# Tracing side-chain swaps in a minibinder for an Ohtaekwangia barrel protein

The target is an outer membrane beta-barrel protein from Ohtaekwangia.

Target sequence: MKHVLMLAMLLSSTCSFAQLAKGNLQLGGSLSYTNQKNDQYDYYPGLPYSIKSTSFALSPRAGLFFSDKSVVGLSLSFTSTTNTSEFSGLDKNQSKNSLFSITPYYRHYKSLGEHAAFFFQGDASIGFGKYKPEGASYDTFYYGVGVRPGVALFLSEKWALEATYGSLSYQSTKYTPDGSDNNRTSNSFGLNLNWLTLAFGVQYFIAR

Starting minibinder: DRARRAARAERAQRIADAALAALDPDDYDLEGVYFRRAPAGFELEITRDGDDVYVDVAVPDDDPDYSLVFRFRYRRRPR

Computed backbone of the complex, before any changes:
Amino acid sequence: MKHVLMLAMLLSSTCSFAQLAKGNLQLGGSLSYTNQKNDQYDYYPGLPYSIKSTSFALSPRAGLFFSDKSVVGLSLSFTSTTNTSEFSGLDKNQSKNSLFSITPYYRHYKSLGEHAAFFFQGDASIGFGKYKPEGASYDTFYYGVGVRPGVALFLSEKWALEATYGSLSYQSTKYTPDGSDNNRTSNSFGLNLNWLTLAFGVQYFIAR
Amino acid sequence: DRARRAARAERAQRIADAALAALDPDDYDLEGVYFRRAPAGFELEITRDGDDVYVDVAVPDDDPDYSLVFRFRYRRRPR
């Protein structure tokens, strides 16, 4: 039984797809949409506090396979997030965050059979945007690095659907308030395997 | 139930305290706790924002299709 499983794994890892051949281009993009609500739980008694967050991202990309199953490329991303906070339905505050980013990436694919592949993506981003809490406005500068797994479903010799889920990432955002030289930096590091990291995409492959 | 949620919060807090202690030796006070119910998943994330440090920890919910995600807000003790 173990030897059959090991052989199956080896056979899966050696399958090749014409779409992933050295020299091919990949063109495509992805979308993500998340909506969540956080309730405040405080060890001091207090008024209930909640935050609703809606986020949307659109990310076109292009890449070149520099060897079989390995691609490097560049993605652009447009991200918009709206947060609404509320104390027991009495006060509502809204903040908005928008970001444009540029993301070089690397992917390596491994076969999961005749029509699917698993991949890991490593990427690094820089970005520029605006953060607008109530009564204030900040310019933002963003950078990050991450690794994310995904799967691709090959629909034809030219087309694939994909999904990415999960991330191990570090990011930093510098907020610079309008009319002030003082800035604030927020740094995050974490591992996330949840629906908030889910993105769906489509890829078109050009043989060269 | 509040009692079951408090027990999960204590488990999540032990993870958060350990993660923070592993990355930052300073003394911190716990200033707040937030939570949400989300589809089952994993999350461990540390965010530093000014003097605040946040740790987000997912723990299993009673319903196996869900997780409770706690956010612990810490503030460094003044010197």

Every structure and binding outcome described here is computed rather than measured.

## Val33→Ser

Val33, in the binder's first strand, lies against target Tyr41 and shares a backbone hydrogen bond with it. Would serine hold the target more firmly?

No, the predicted grip is far weaker, and the variant finds no reliable pose. Serine is smaller, polar and less inclined to form strands, so it may undermine both the packing and the backbone pairing.

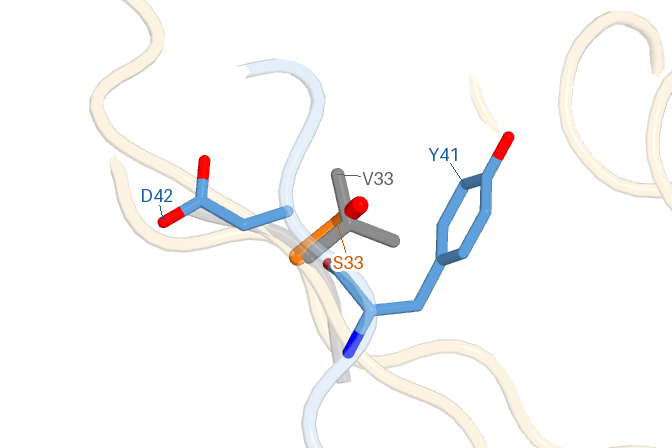
Val33→Ser overlaid on the parent pose near target Tyr41 and Asp42, with the old side chain gray, the new one orange and target residues blue. In every panel, a dashed line is a polar contact in that particular model; some don't hold up in repeat predictions, and the text doesn't count them.

## Tyr34→Leu

Next along the binder strand, Tyr34 rests on target Gln40. Is a swap to leucine any cause for concern?

Yes, binding is predicted to worsen. Leu34 meets target Asp42 instead, and binder Ala9, Val33 and Phe35 gain contacts with target Tyr43. Meanwhile, binder Glu45 and Thr47 lose their hydrogen bonds to target Gln171 and Ser188. The strand appears to slip along the target, perhaps because leucine lacks the ring and hydroxyl suited to this polar spot.

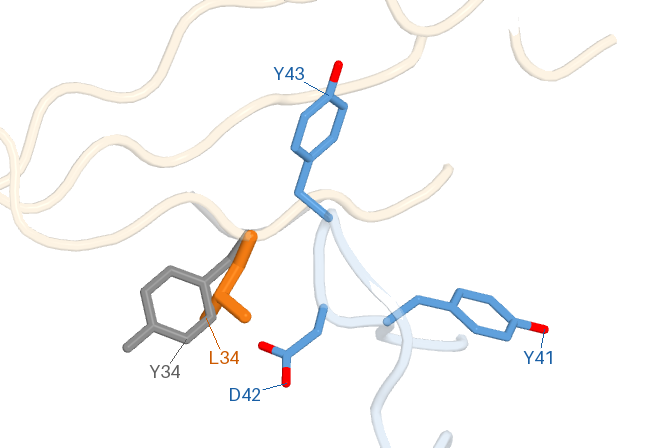
Tyr34→Leu near target Tyr41, Asp42 and Tyr43, with the parent overlaid on the new pose.

## Phe35→Met/Pro39→Val

Binder Phe35 pairs its backbone with target Asp39 and packs against Asp39 and Tyr41, while binder Pro39 touches target Trp195. How does a variant with methionine and valine here compare with the parent sequence?

It is predicted to bind more weakly. Met35 still touches Tyr41, but its backbone bond moves there too, and Val39 makes no lasting contact. The two rings may help keep the strand aligned, though neither swap can be blamed individually.

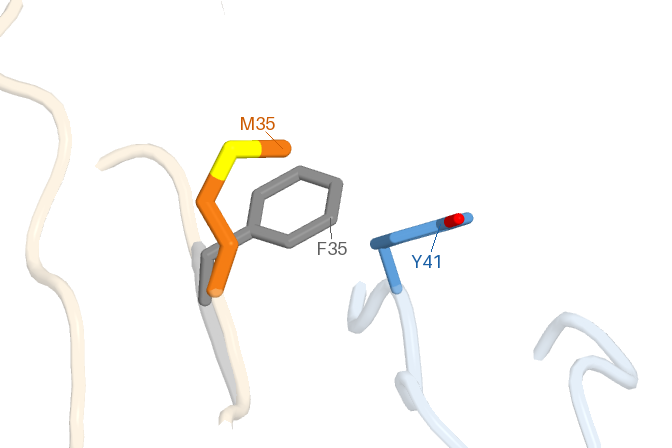
Phe35→Met beside target Tyr41, with the parent overlaid on the new pose.

## Leu30→Tyr

Leu30, early in the binder's first strand, leans on target Tyr43. Is the design a worse binder with tyrosine in its place?

Yes, far worse in the prediction, with no convincing placement on the target. Two aromatic rings can stack well, but the larger, stiffer side chain may not fit here.

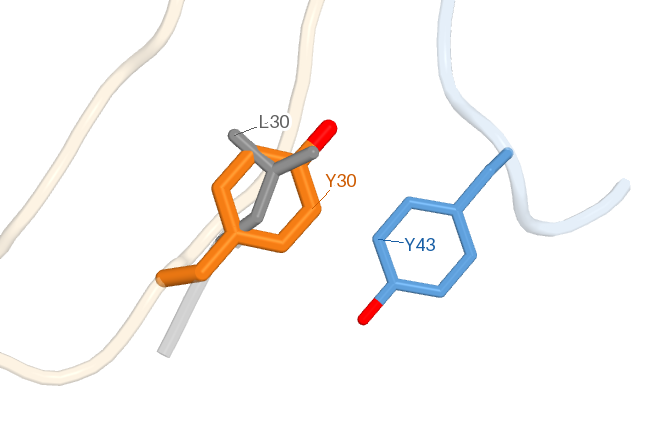
Leu30→Tyr overlaid on the parent pose beside target Tyr43.

## Ile46→Gln

In the binder's second strand, Ile46 forms a backbone hydrogen bond with target Phe189. Does glutamine make a weaker or a stronger partner?

Much weaker, the modelling suggests, and the pose becomes uncertain. Glutamine has the same backbone groups, so the likely loss is isoleucine's branched, nonpolar side chain, which helps hold a strand in shape for pairing.

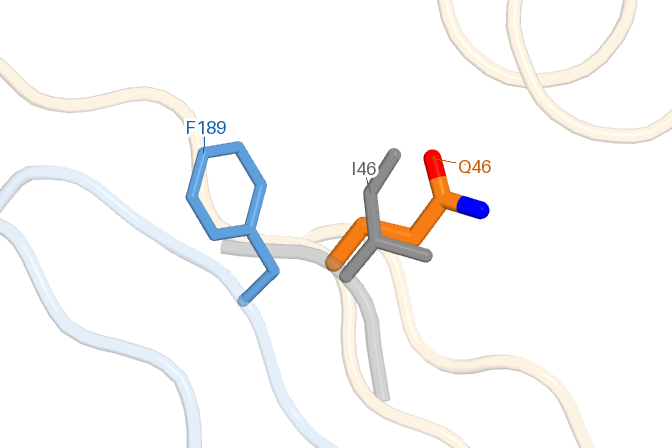
Ile46→Gln overlaid on the parent pose beside target Phe189.

## Gly32→Phe/Tyr34→Asn

Binder Gly32 has no regular contact with the target, while binder Tyr34 lies on target Gln40. If a variant with phenylalanine and asparagine here were built, would it beat the parent sequence?

Probably not; it is predicted to fall far short, with no dependable pose. A ring may crowd the space glycine leaves, and asparagine is a poor strand former. Either could be responsible.

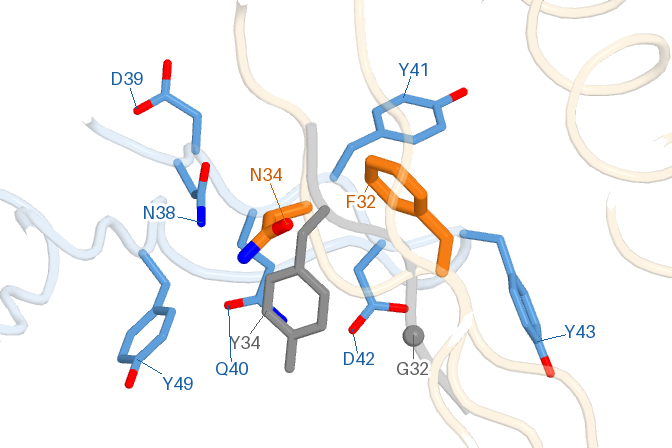
Gly32→Phe/Tyr34→Asn overlaid on the parent pose near target Asn38 through Tyr43 and Tyr49.

## Arg36→Asp

Arg36, in the binder's first strand, hydrogen-bonds to target Gln36 and packs against both Gln36 and Asn38. Would aspartate give a firmer hold?

No, the computed hold is much looser, and no clear binding arrangement emerges. Aspartate reverses the charge, but it also gives up the reach and hydrogen-bond donors that probably suit these target amides.

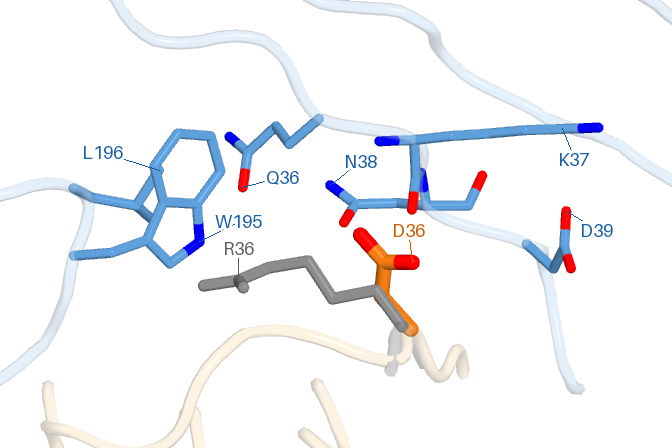
Arg36→Asp overlaid on the parent pose near target Gln36, Lys37, Asn38 and Asp39.

## Leu44→Val

Binder Leu44 joins the second strand to target Leu191 through a backbone hydrogen bond. Should a swap to valine worry us?

Yes, predicted binding drops sharply and the pose is unreliable. Valine is nonpolar and at home in strands, so the backbone contact does not explain this. Leucine's extra length may be needed for packing that supports the strand.

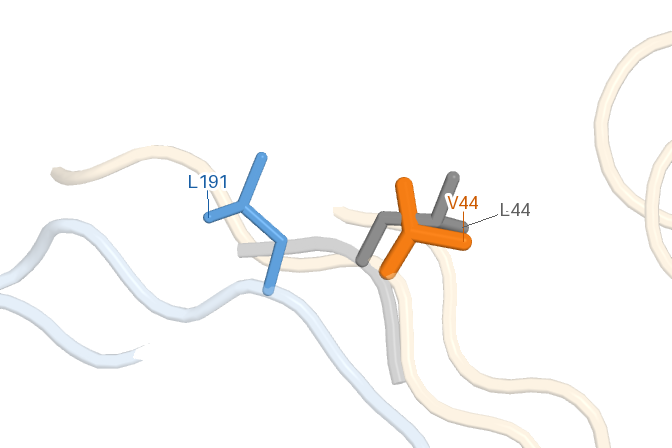
Leu44→Val beside target Leu191.

## Tyr34→Met/Leu44→Gln

These swaps replace binder Tyr34, which touches target Gln40, and binder Leu44, the backbone partner of target Leu191. How does this variant bind relative to the parent sequence?

Far more weakly, by prediction, and without a trustworthy pose. Both positions have already suffered from single swaps, so either could matter. Glutamine is about leucine's size but polar, which may disturb the same packing as valine.

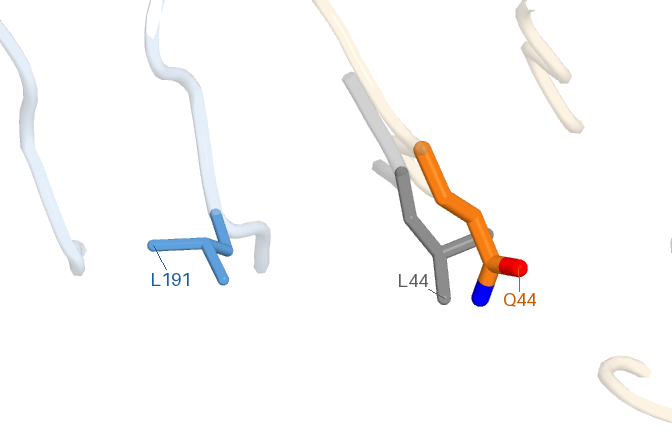
Leu44→Gln overlaid on the parent pose beside target Leu191.

## Val33→Gln/Tyr34→Met

Binder Val33 and Tyr34 sit against target Tyr41 and Gln40, respectively. Does the design bind worse with glutamine and methionine there?

Yes, it is expected to bind much worse, and its position on the target is unresolved. Two flexible side chains replace two good strand formers. Losing valine fits the serine result, but its share cannot be separated from that of losing tyrosine.

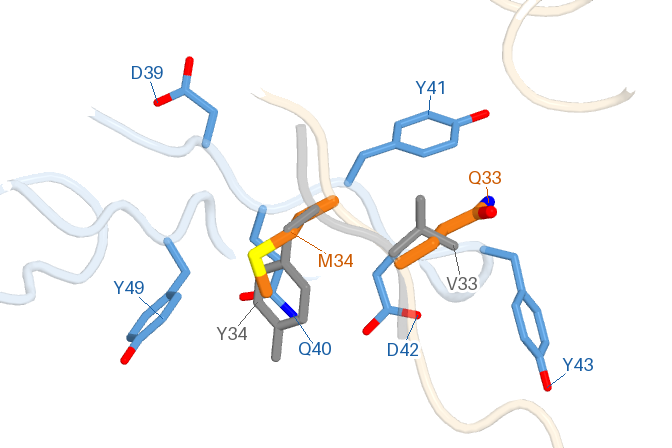
Val33→Gln/Tyr34→Met overlaid on the parent pose near target Asp39 through Tyr43 and Tyr49.

## Arg36→Ile

This swap replaces the binder arginine that reaches target Gln36 and Asn38 with a nonpolar, strand-friendly residue. Is the variant a weaker or a stronger partner?

Far weaker, the prediction indicates, with no settled pose. Since neutral isoleucine fares poorly as well, aspartate's negative charge cannot be the whole story. Arginine's length and hydrogen bonding are probably what count.

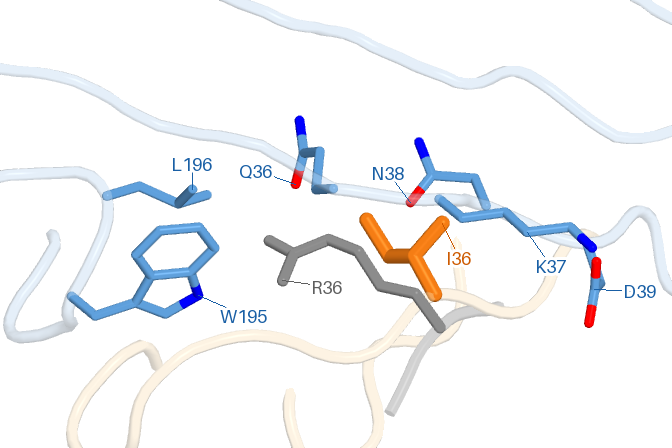
Arg36→Ile overlaid on the parent pose near target Gln36, Lys37, Asn38 and Asp39.

## Glu43→Val

Glu43, in the binder's second strand, only grazes target Leu191, Asn192 and Asn194. If made, would the valine variant outperform the parent sequence?

Most likely, yes: predicted binding improves, and this variant becomes the parent sequence. Val43 brushes the same residues just as lightly, so contacts do not explain the gain. Valine may steady the strand, or removing a charge near Leu191 may help.

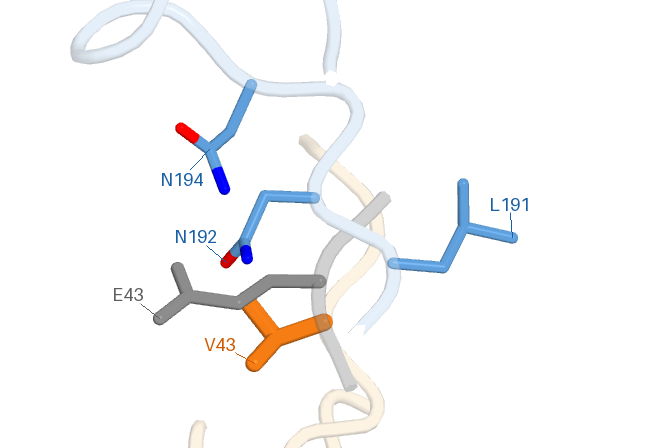
Glu43→Val near target Leu191, Asn192 and Asn194.

## Phe35→Glu/Glu45→Met

In the new parent sequence, binder Phe35 rests on target Tyr41, and binder Glu45 on target Ser188 and Gly190. Would glutamate at 35 and methionine at 45 tighten the hold?

No, the modelled hold is far weaker, and no credible pose is found. One swap puts a charge where two rings met, and the other removes a hydrogen-bonding group from beside a serine. Either mismatch might be to blame.

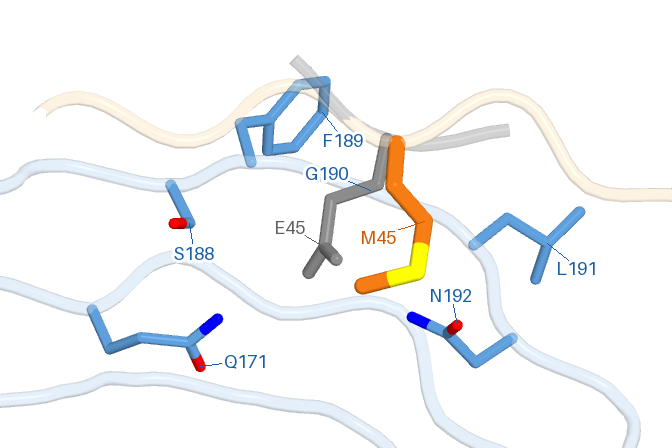
Glu45→Met overlaid on the parent pose near target Gln171, Ser188 and Gly190.

## Tyr34→Glu/Val43→Gln

In the parent sequence, binder Tyr34 lightly touches target Tyr41 and Tyr43, and binder Val43 skims target Leu191, Asn192 and Asn194. Is there reason to be wary of glutamate and glutamine here?

Yes, binding is predicted to worsen greatly. Glu34 hydrogen-bonds to target Tyr49, Gln43 packs against target Asn192, and binder Asp49 gains packing with target Arg184. However, binder Phe42 loses a backbone hydrogen bond to target Asn194. The new contacts may not make up for less stable strands, and the two swaps cannot be judged apart.

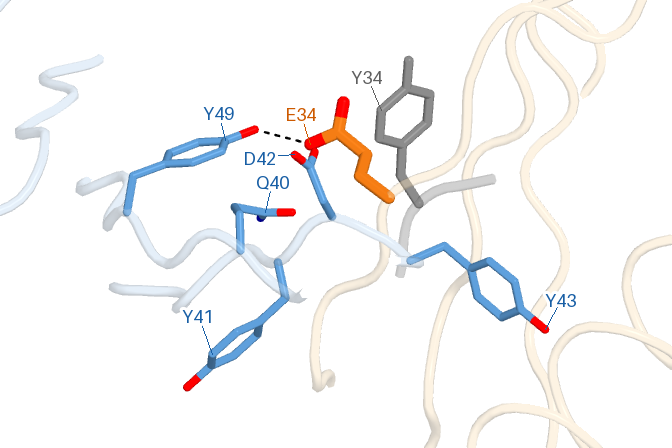
Tyr34→Glu near target Gln40, Tyr41, Tyr43 and Tyr49.

## Ile46→Phe

Binder Ile46 still pairs its backbone with target Phe189. How does phenylalanine at this position compare with the parent sequence?

It is predicted to bind less tightly. The pairing with Phe189 survives, but the backbone bond from binder Phe42 to target Asn194 disappears. Together with the larger drop for glutamine, this suggests that nonpolar character preserves the pose while isoleucine's shape fits best.

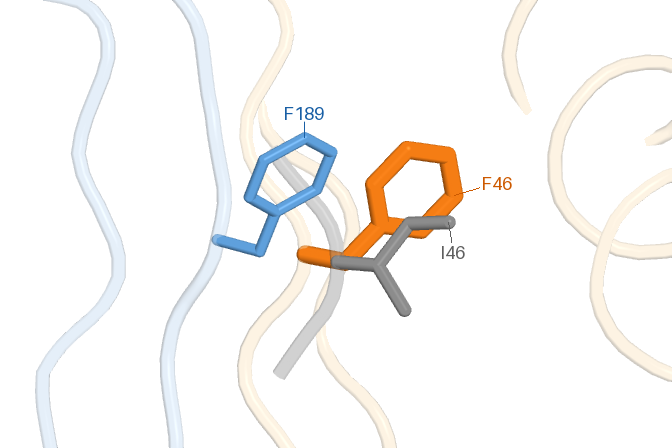
Ile46→Phe beside target Phe189.

## Asp49→Glu

Asp49, at the end of the binder's second strand, forms a salt bridge with target Arg184. Does the longer glutamate make a worse binder?

No, predicted binding is about the same, and the parent sequence keeps aspartate. Glu49 gives up the salt bridge but packs against target Ser186 and hydrogen-bonds to it. One polar contact seems to substitute for another.

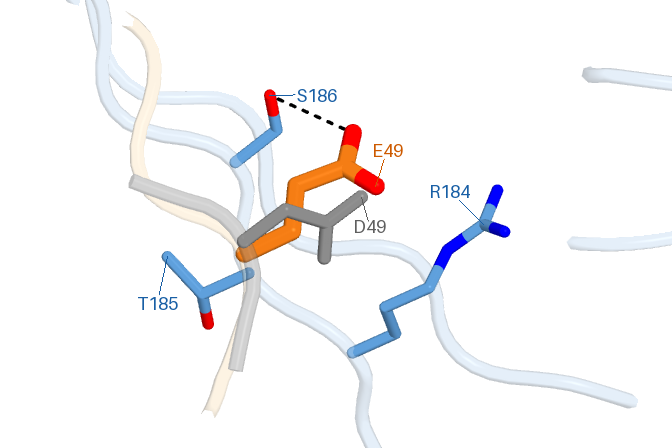
Asp49→Glu near target Arg184, Thr185 and Ser186.

## Val33→Thr/Val43→Ser

Binder Val33 makes only glancing contact with target Asp42 and Tyr43, as binder Val43 does with target Leu191, Asn192 and Asn194. Do threonine and serine make a weaker or a stronger partner?

A much weaker one, according to the prediction. Thr33 packs and pairs its backbone with target Tyr43, and Ser43 meets target Asn192, but binder Phe42 again loses its bond to Asn194. Both positions may prefer nonpolar side chains, although this variant isolates neither.

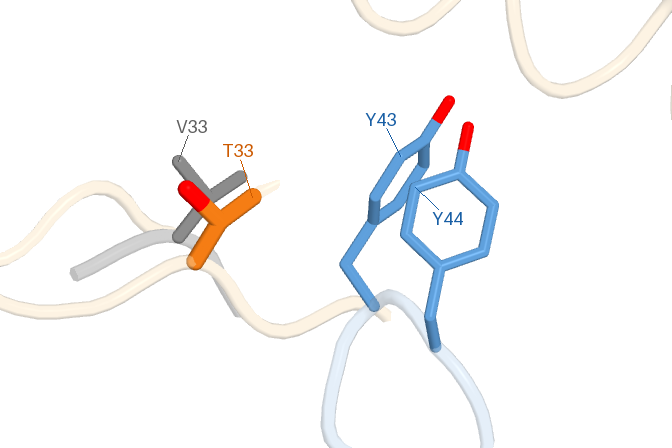
Val33→Thr near target Tyr43 and Tyr44.

## Arg5→His/Val43→Trp

Arg5, in the binder's first helix, has no persistent target contact, and binder Val43 only skims target Leu191, Asn192 and Asn194. Would a variant with histidine and tryptophan here beat the parent sequence?

Most likely, yes: it is predicted to bind better, and both swaps are kept. Trp43 packs against target Asn194 and Leu196, while His5 just brushes target Tyr41. Binder Arg2 gains a backbone hydrogen bond to Tyr41 and a salt bridge with target Asp42, and binder Arg36 now touches target Lys37. The broad tryptophan ring may cover surface that valine cannot reach, and the helix may sit more snugly, but neither swap is tested alone.

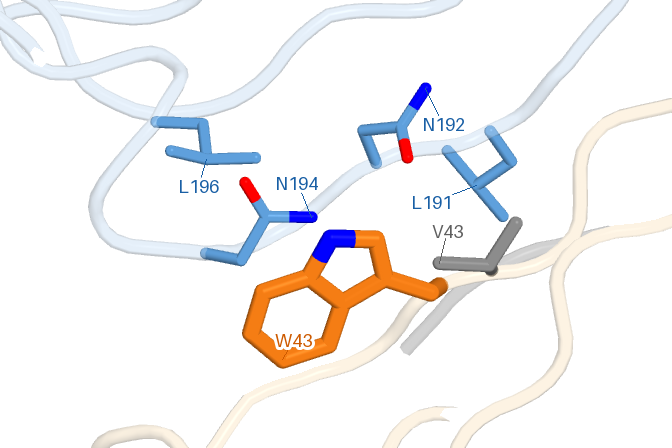
Val43→Trp near target Leu191, Asn192, Asn194 and Leu196.

## The resulting design

The best design overall carries Arg5→His/Glu43→Trp relative to the start. It is predicted to bind better than the starting minibinder, with a confidently modelled interface.

Final minibinder: DRARHAARAERAQRIADAALAALDPDDYDLEGVYFRRAPAGFWLEITRDGDDVYVDVAVPDDDPDYSLVFRFRYRRRPR

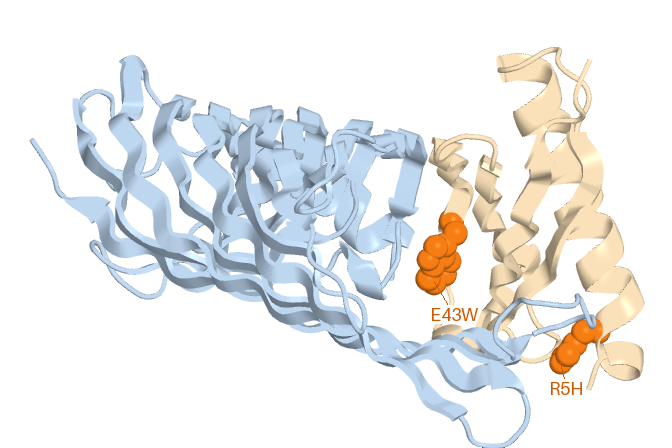
The final complex, with the target pale blue, the binder pale orange and side chains that differ from the start as orange spheres.

## What this target wants from a binder

The predictions favor two binder strands paired with the target's backbone. Binder Val33 and Phe35 pair with target Tyr41 and Asp39, while binder Phe42, Leu44, Ile46 and Arg48 pair with target Leu193, Leu191, Phe189 and Asn187.

Along the first strand, they favor leucine at 30, compact nonpolar valine at 33, tyrosine at 34 and a long hydrogen-bond donor, arginine, at 36. Phe35 and Pro39 supply rings against target Tyr41 and Trp195, though both are only changed alongside other residues. Target Tyr41 also gathers binder Arg2, Ala9 and Phe70.

Along the second strand, the predictions favor leucine at 44, isoleucine at 46 and a nonpolar residue at 43, where tryptophan reaches target Leu196. Polar Glu45 and Thr47 hydrogen-bond to target Gln171 and Ser188, and position 49 accepts either acidic residue.

The predictions argue against polar side chains at binder positions 33, 43 and 46, against removing Tyr34 or Arg36, and against resizing the nonpolar residues at 30, 44 and 46. They also caution against trading strand alignment, or Phe42's bond to target Asn194, for a new local contact.